# Mutating a minibinder against a pentatricopeptide repeat protein

The target is a pentatricopeptide repeat-containing protein from Sapindales.

Target sequence: MSMVGDGFVVFSAILRRGFNLDVMTFTHLIKGLFTKGRPMEATRLLNKMIVFGCRPDVVTFATLIHGLCRSDNPIVALELHEHVVNGNSKYGVTCKPNIVWYGSIIDGLCKDGFTDKAKELFSKMKGNGCW

Starting binder: GAEEIIRRMKEAESKEEFTRLFEQLVRELIRKYPEKLKDYDFQIKMIDKLFELFEKLWKELIERIRKRNQ

The predicted pose of the binder on its target:
């Protein structure tokens, strides 16, 4: 968001006081959007979480990864994974994935023919002791 | 109502005044739509509209303050 920093602080503080939107609520909505076959709306809702001052957590990201992989979007899931584990500041958060998380992406990449990317991710998973 | 609060926000001359008015706007909208705000889709759409409005009017406020300090 390109809003001046103190403007964003003011906006976020007032919205949190006025509305009952928290991380669990957004994560529930994200899961619902995947169930309804609306995967790209689910990913856009992640960005809205950040704008509204709600910090995504490991459950939020796992929900997105799982949903993206199940909706035949493993490249988008891989991109999200890289931002989350490598500390890229797009989302301002890092999380430690579990074996289900890696498995979902690896399976999705293999099914779509991205074998080199799947092998690379498998190697990273083994190097991180996640097996 | 909400339209009058928005008009006053467009005329605000300080960050403090603008902030107070925006908080009043949020409270007024929550008061006006208590049943619709139980629907999370409606709530998110309202927050989206509030973000767009806030970003626009805050930018205009900052420009007014800058011009006054020239």

All structures and effects described here come from computer prediction, not measurement.

## The helical contact face

Step 1 changes binder Ile30 to Lys, Ile47 to Val and Glu55 to Gln. Ile30 touches target Gly18 and Phe19; Ile47, target Leu15, Phe19, Leu21 and Phe52; Glu55, target Ser2 and Met3. Do these mutations affect predicted binding?

Result: They don't appear to, so the starting design stays. Lys30 trades target Phe19 for a hydrogen bond to the Gly18 backbone, Val47 loses Leu21, and Gln55 keeps the same partners.

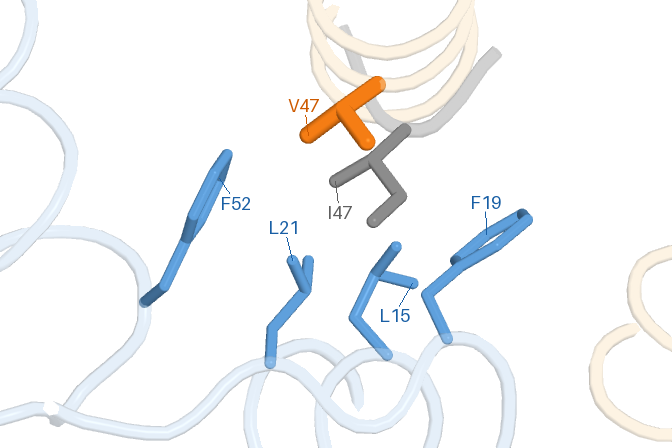
Ile47 to Val beside target Leu15, Phe19, Leu21 and Phe52, with the old side chain gray, the new orange and the target blue. Here and below, any dashes link polar atoms that lie close in one sampled model; the text follows the consensus of the predictions, so the two can differ.

Step 2 changes Lys15 to Tyr, Phe22 to His, Glu23 to Asp and Ile30 to Met. Lys15 and Glu23 form salt bridges with target Asp6 and Arg17, while Phe22 lies against target Phe11, Ile14 and Leu15. Is this a stronger or weaker candidate?

Result: Far weaker, by prediction, and it is dropped. No reliable placement emerges. Polar histidine may suit that oily patch poorly, and aspartate has less reach.

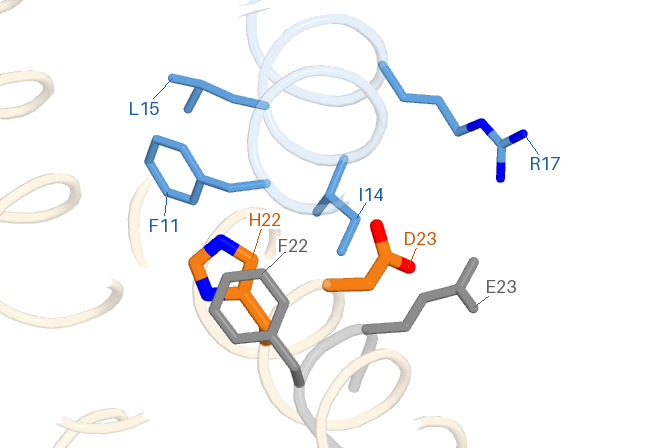
Phe22 to His and Glu23 to Asp near target Phe11, Ile14, Leu15 and Arg17.

Step 3 changes Arg27 to Gln, Tyr40 to Gln, Phe51 to Glu and Glu55 to Met. Arg27 has no lasting contact, Tyr40 touches target Thr25 and Leu29, and Phe51 meets target Met1, Met3, Phe11 and Val51. Is this an improvement?

Result: Yes, a predicted improvement, and all four carry forward. Glu51 touches target Phe8 and Phe11 and pairs with Lys48, Met55 meets Phe8, and Gln40 hydrogen-bonds to the His28 backbone. Charge and oiliness may now be better placed, though no mutation is isolated.

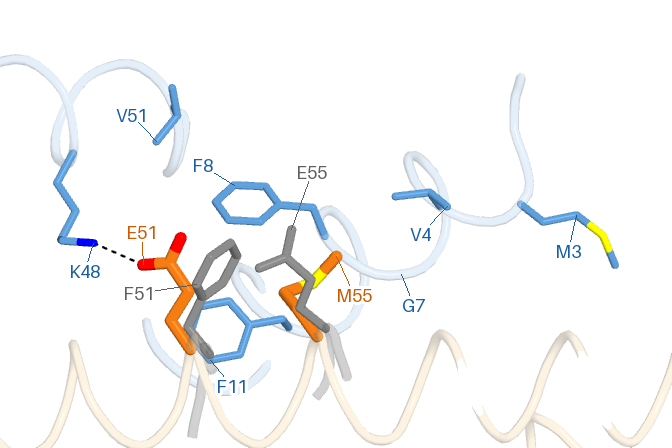
Phe51 to Glu and Glu55 to Met near target Met3, Phe8, Phe11 and Lys48.

## The salt bridges and their neighbors

Step 4 changes Phe22 to Arg, Glu23 to Asp, Asp41 to Ser and Asp48 to Ser. Asp41 pairs with target Lys36 and Arg38, and Asp48 with target Lys48. How would the interaction change?

Result: It is predicted to weaken greatly, so the step 3 design stays. The modelled arrangement is uncertain. Serine cannot form salt bridges, and arginine likely suits the hydrophobic patch badly.

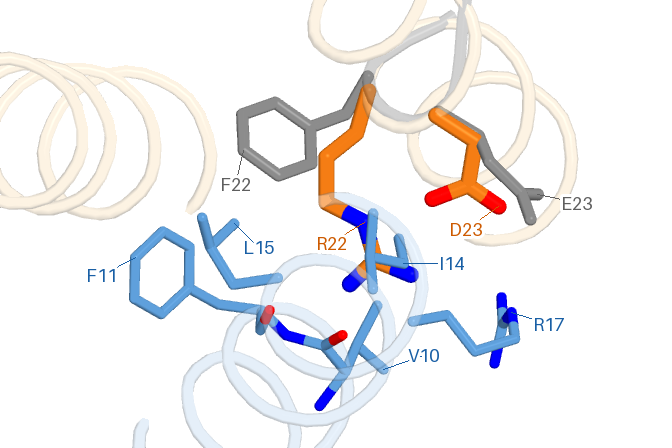
Phe22 to Arg and Glu23 to Asp, overlaid on the earlier pose, near target Phe11, Ile14, Leu15 and Arg17.

Step 5 changes Glu23 to Tyr, Leu50 to Tyr and Glu51 to Met. Leu50 rests against target Phe19, and both glutamates form salt bridges. Is predicted binding affected?

Result: It seems so: it weakens sharply, and the variant is discarded. Tyr23 keeps target Ile14, Tyr50 only grazes Phe11, and Met51 touches Phe11 and Phe52. Losing the bridges to target Arg17 and Lys48 is a plausible cause.

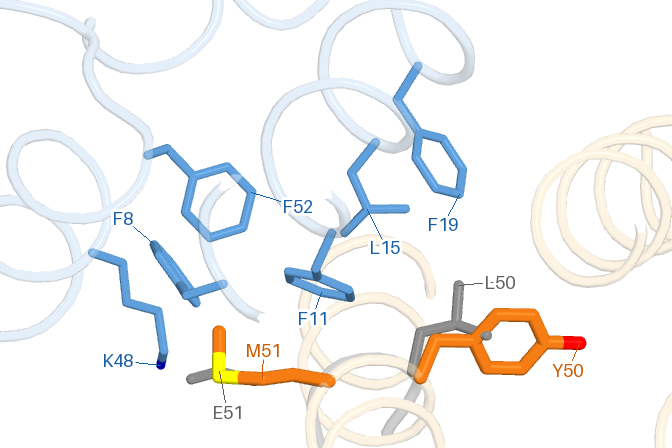
Glu51 to Met and Leu50 to Tyr near target Phe8, Phe11, Phe19 and Lys48.

Step 6 changes Gln40 to Gly, Gln43 to Phe and Lys49 to Ala. Gln40 touches target His28 and Leu29, Gln43 skims target Phe19, Leu21 and Leu29, and Lys49 has no regular partner. Is the candidate stronger or weaker?

Result: Neither; it is predicted to be equivalent and is not kept. Phe43 settles against target Phe19, Leu21, Leu29 and Leu45. Losing the hydrogen bond at binder position 40 and the Asp41 bridge to target Lys36 may offset this.

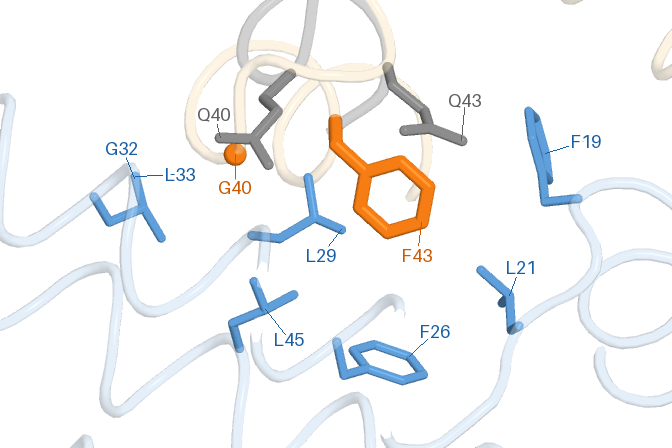
Gln43 to Phe and Gln40 to Gly near target Phe19, Leu21, Leu29 and Leu45.

Step 7 changes Glu23 to Ile, Asp41 to Asn, Trp58 to Phe and Ile62 to Phe. Both acids form salt bridges. Trp58 covers target Gly7 and hydrogen-bonds to the backbone of Met3, which Ile62 also touches. Does this improve on the best design so far?

Result: No, it is a large predicted step backward and is dropped. No dependable complex emerges. Losing both charges and tryptophan's hydrogen-bond donor could each contribute.

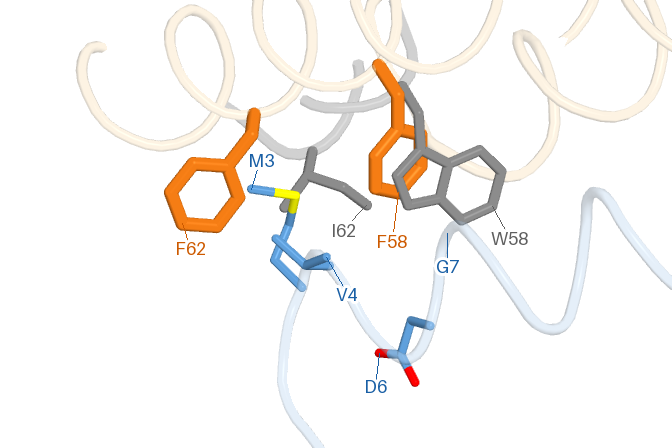
Trp58 to Phe and Ile62 to Phe near target Met3, Val4, Asp6 and Gly7.

Step 8 changes Phe22 to Met, Ile30 to Met and Glu51 to Arg. Phe22 lies in the patch around target Ile14, Ile30 touches target Gly18, and Glu51 pairs with target Lys48. What would happen to the interaction?

Result: It is expected to weaken greatly, so nothing is kept. The binder's position is unresolved, but Arg51 might repel target Lys48, and methionine lacks phenylalanine's flat ring.

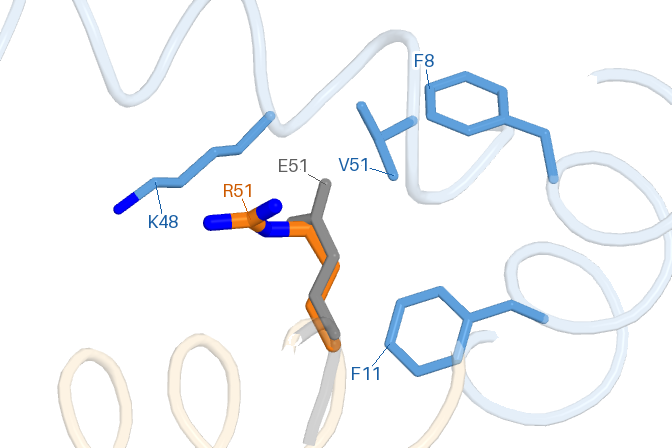
Glu51 to Arg near target Phe8, Phe11, Lys48 and Val51.

## Around the start of the binder's third helix

Step 9 changes Gln40 to Gly, Asp41 to Glu and Gln43 to Phe. Both glutamines sit by target Leu29, and Asp41 bridges to target Lys36 and Arg38. Does predicted binding change?

Result: Apparently not, and the step 3 design remains. Phe43 again gains hydrophobic contacts. Binder Glu41 keeps target Arg38 but loses Lys36 and approaches the target's own Glu41, perhaps cancelling any gain.

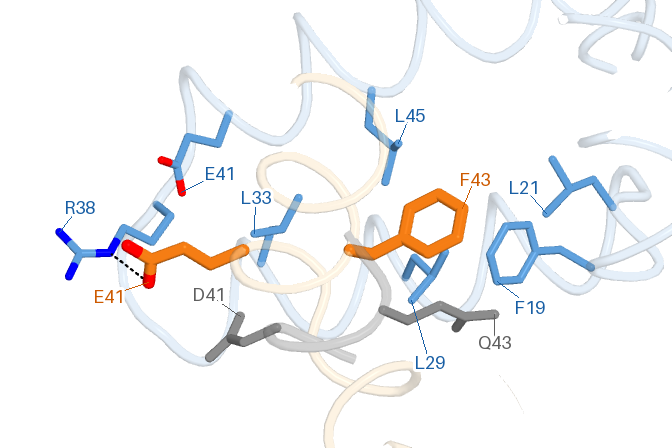
Gln43 to Phe and Asp41 to Glu near target Phe19, Leu29, Arg38 and Glu41.

Step 10 changes Ile30 to Arg, Gln43 to Phe and Ile44 to Leu. Ile30 touches target Gly18, Gln43 skims the patch around target Leu21, and Ile44 meets target Leu29 and Leu33. Stronger or weaker?

Result: Stronger, the prediction suggests, and all three carry forward. Arg30 hydrogen-bonds to the target Gly18 backbone and touches Phe19. Phe43 meets target Phe19, Leu21 and Leu29, while Leu44 reaches Leu33 and Leu45. Phe43 brought no net gain earlier, so the combination may matter.

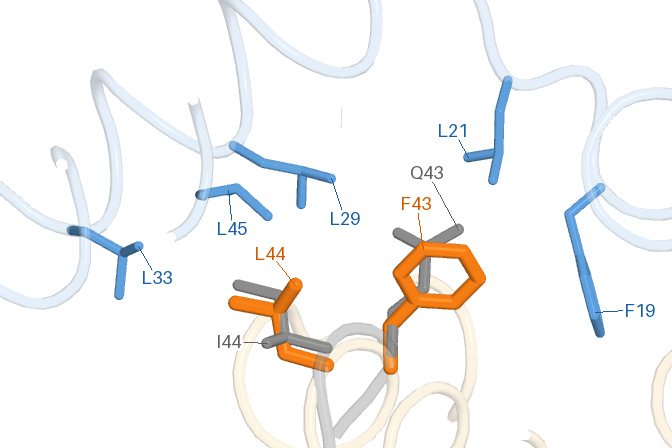
Gln43 to Phe and Ile44 to Leu near target Phe19, Leu21, Leu29, Leu33 and Leu45.

Step 11 changes Ser14 to Thr, Arg30 to Ile, Gln40 to Gly and Asp41 to Glu. Ser14 has no steady contact, Gln40 now touches target Leu29 and Gly32, and Arg30 and Asp41 make the polar links just described. Is this an improvement?

Result: No, it is predicted to be on par and is set aside. Ile30 loses the hydrogen bond and binder Glu41 loses target Lys36, but binder Asp39 picks up that lysine, possibly compensating.

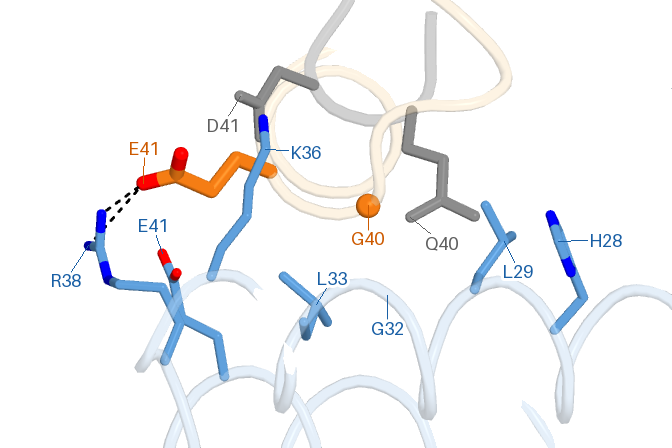
Gln40 to Gly and Asp41 to Glu near target Leu29, Lys36, Arg38 and Glu41.

Step 12 changes Pro34 to Ala, Gln40 to Gly and Arg68 to Ala. Only Gln40 has steady contacts, with target Leu29 and Gly32. How would the interaction respond?

Result: It is predicted to strengthen, and all three carry forward. Gly40 brushes target Leu29 and Leu33, and binder Asp39 pairs with target Lys36. Similar changes gave no gain in step 11 and neither alanine engages the target, so contacts don't fully explain this.

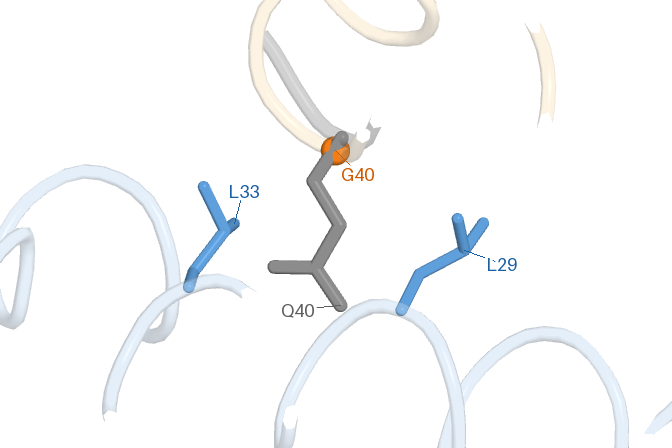
Gln40 to Gly near target Leu29 and Leu33, with the old binder overlaid on the new pose.

Step 13 changes Gln27 to Asn, Gly40 to Gln and Asp48 to Gln. Gln27 grazes target Gly18, Gly40 brushes target Leu29 and Leu33, and Asp48 pairs with target Arg44 and Lys48. Is predicted binding affected?

Result: It seems so: it weakens, and the step 12 design stays. Gln40 regains its bond to target His28, but Asn27 and Gln48 find no steady partner. The lost salt bridges of binder Asp48 and Asp39 may be responsible.

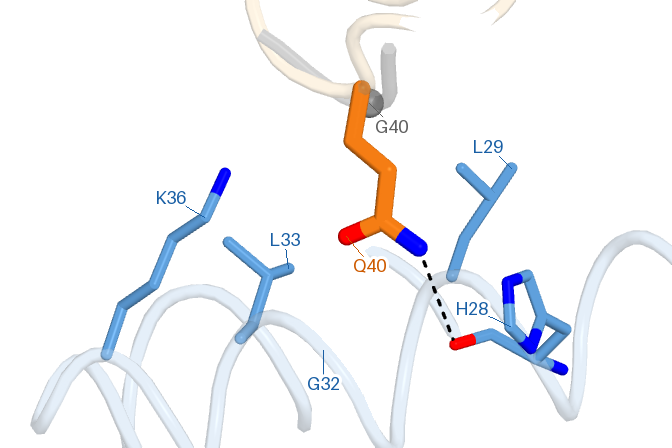
Gly40 to Gln near target His28, Leu29, Gly32 and Lys36, with the old binder overlaid on the new pose.

## Across both contact helices

Step 14 changes Glu23 to Asn, Gly40 to Tyr and Met55 to Ile. Glu23 pairs with target Arg17, Gly40 faces target Leu29, and Met55 covers target Val4, Gly7 and Phe8. Is this candidate stronger or weaker?

Result: Much weaker in the prediction, and it is dropped. Tyr40 contacts target Leu29, Gly32 and Leu33, but the bridges to Arg17 and Lys36 vanish, and Ile55 touches only Met3. Those losses probably outweigh the added packing.

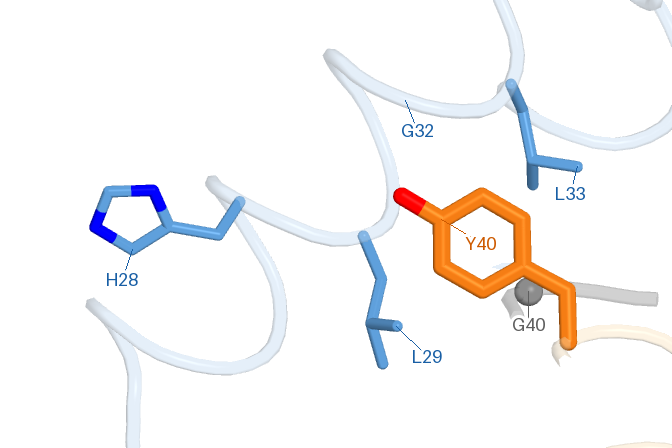
Gly40 to Tyr near target His28, Leu29, Gly32 and Leu33.

Step 15 changes Phe22 to Ile, Gln27 to Thr and Asp39 to Leu. Phe22 touches target Phe11 and Ile14, Gln27 grazes target Gly18, and Asp39 pairs with target Lys36. Does this beat the best design so far?

Result: No, it is predicted to fall far behind and is discarded. Ile22 keeps both partners, Thr27 has none, and Leu39 holds target Lys36 only by a backbone hydrogen bond. The missing ring or charge may matter.

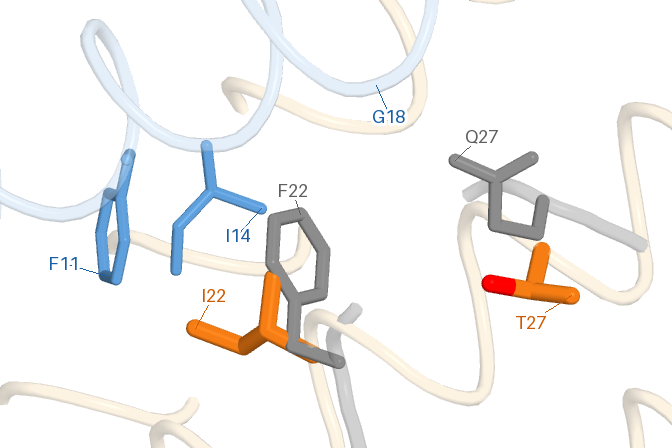
Phe22 to Ile and Gln27 to Thr near target Phe11, Ile14 and Gly18.

Step 16 changes Arg30 to Val, Gly40 to Phe and Trp58 to His. Arg30 and Trp58 hydrogen-bond to the target backbone at Gly18 and Met3, and Gly40 faces target Leu29. How would the interaction change?

Result: It would weaken greatly, by prediction, so nothing is kept. Phe40 meets target His28, Leu29 and Gly32, but both hydrogen bonds go, and His58 touches only Gly7. Since step 11 tolerates losing Arg30, the other mutations are likelier causes.

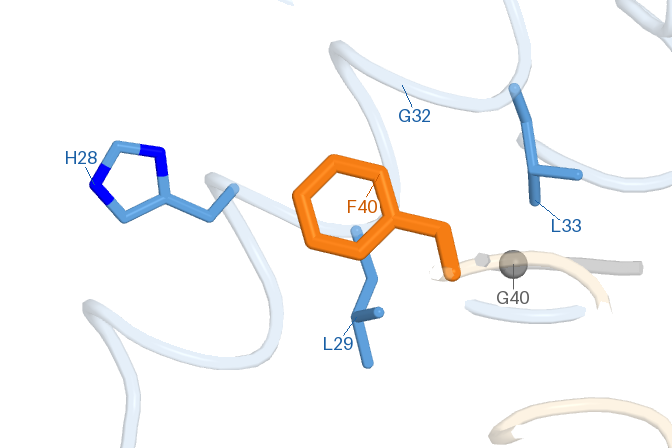
Gly40 to Phe near target His28, Leu29, Gly32 and Leu33.

Step 17 changes Glu23 to Tyr, Ile47 to Trp, Asp48 to Tyr and Met55 to Val. Both acids form salt bridges, Ile47 touches target Leu15, Phe19, Lys48 and Phe52, and Met55 covers target Val4, Gly7 and Phe8. Does predicted binding change?

Result: It appears to weaken sharply, and the variant is dropped. Trp47 adds target Phe11 and Phe26 but loses Phe19, neither tyrosine can form a salt bridge, and Val55 touches only Met3. Extra bulk seems a poor substitute for charge pairing.

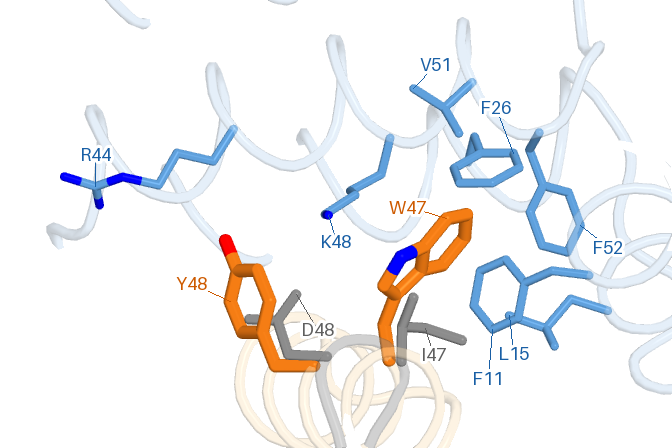
Ile47 to Trp and Asp48 to Tyr near target Phe11, Leu15, Arg44, Lys48 and Phe52.

## What this target wants

The overall best is the step 12 design, which combines steps 3, 10 and 12. It is predicted to bind far better than the start, with a confidently modelled interface.

Final binder: GAEEIIRRMKEAESKEEFTRLFEQLVQELRRKYAEKLKDGDFFLKMIDKLEELFMKLWKELIERIRKANQ

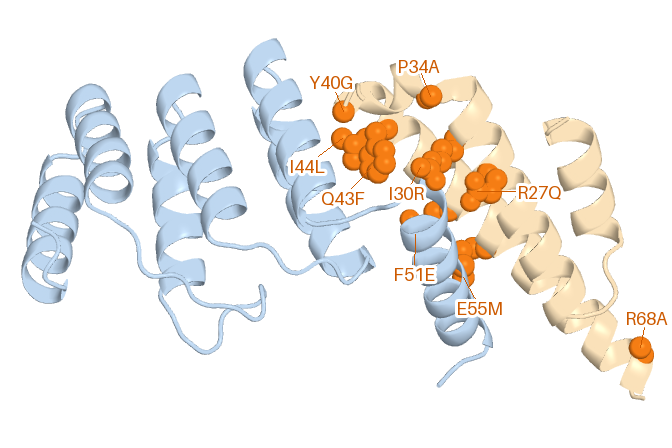
The final complex, with the target pale blue, the binder pale orange and side chains that differ from the start as orange spheres.

The predictions favor a hydrophobic center: binder Phe22 against target Phe11 and Ile14, Val26, Ile47 and Leu50 around target Phe19, and Phe43 and Leu44 beside target Leu45. Binder Phe54, Met55 and Trp58 cover the target helix around Gly7.

Around that center they favor acids facing the target's positive charges: Glu23 with Arg17, Asp39 and Asp41 with Lys36, Asp41 also with Arg38, Asp48 with Arg44 and Lys48, and Glu51 with Lys48. Binder positions 30 and 41 tolerate some change, and glycine suffices at 40.

The predictions discourage replacing binder Phe22, Glu23, Asp48, Glu51 or Trp58, putting isoleucine or valine at 55, or restoring a ring at 40. Every such variant of the best design so far fares worse, though always with other mutations present, so each position's role remains an inference.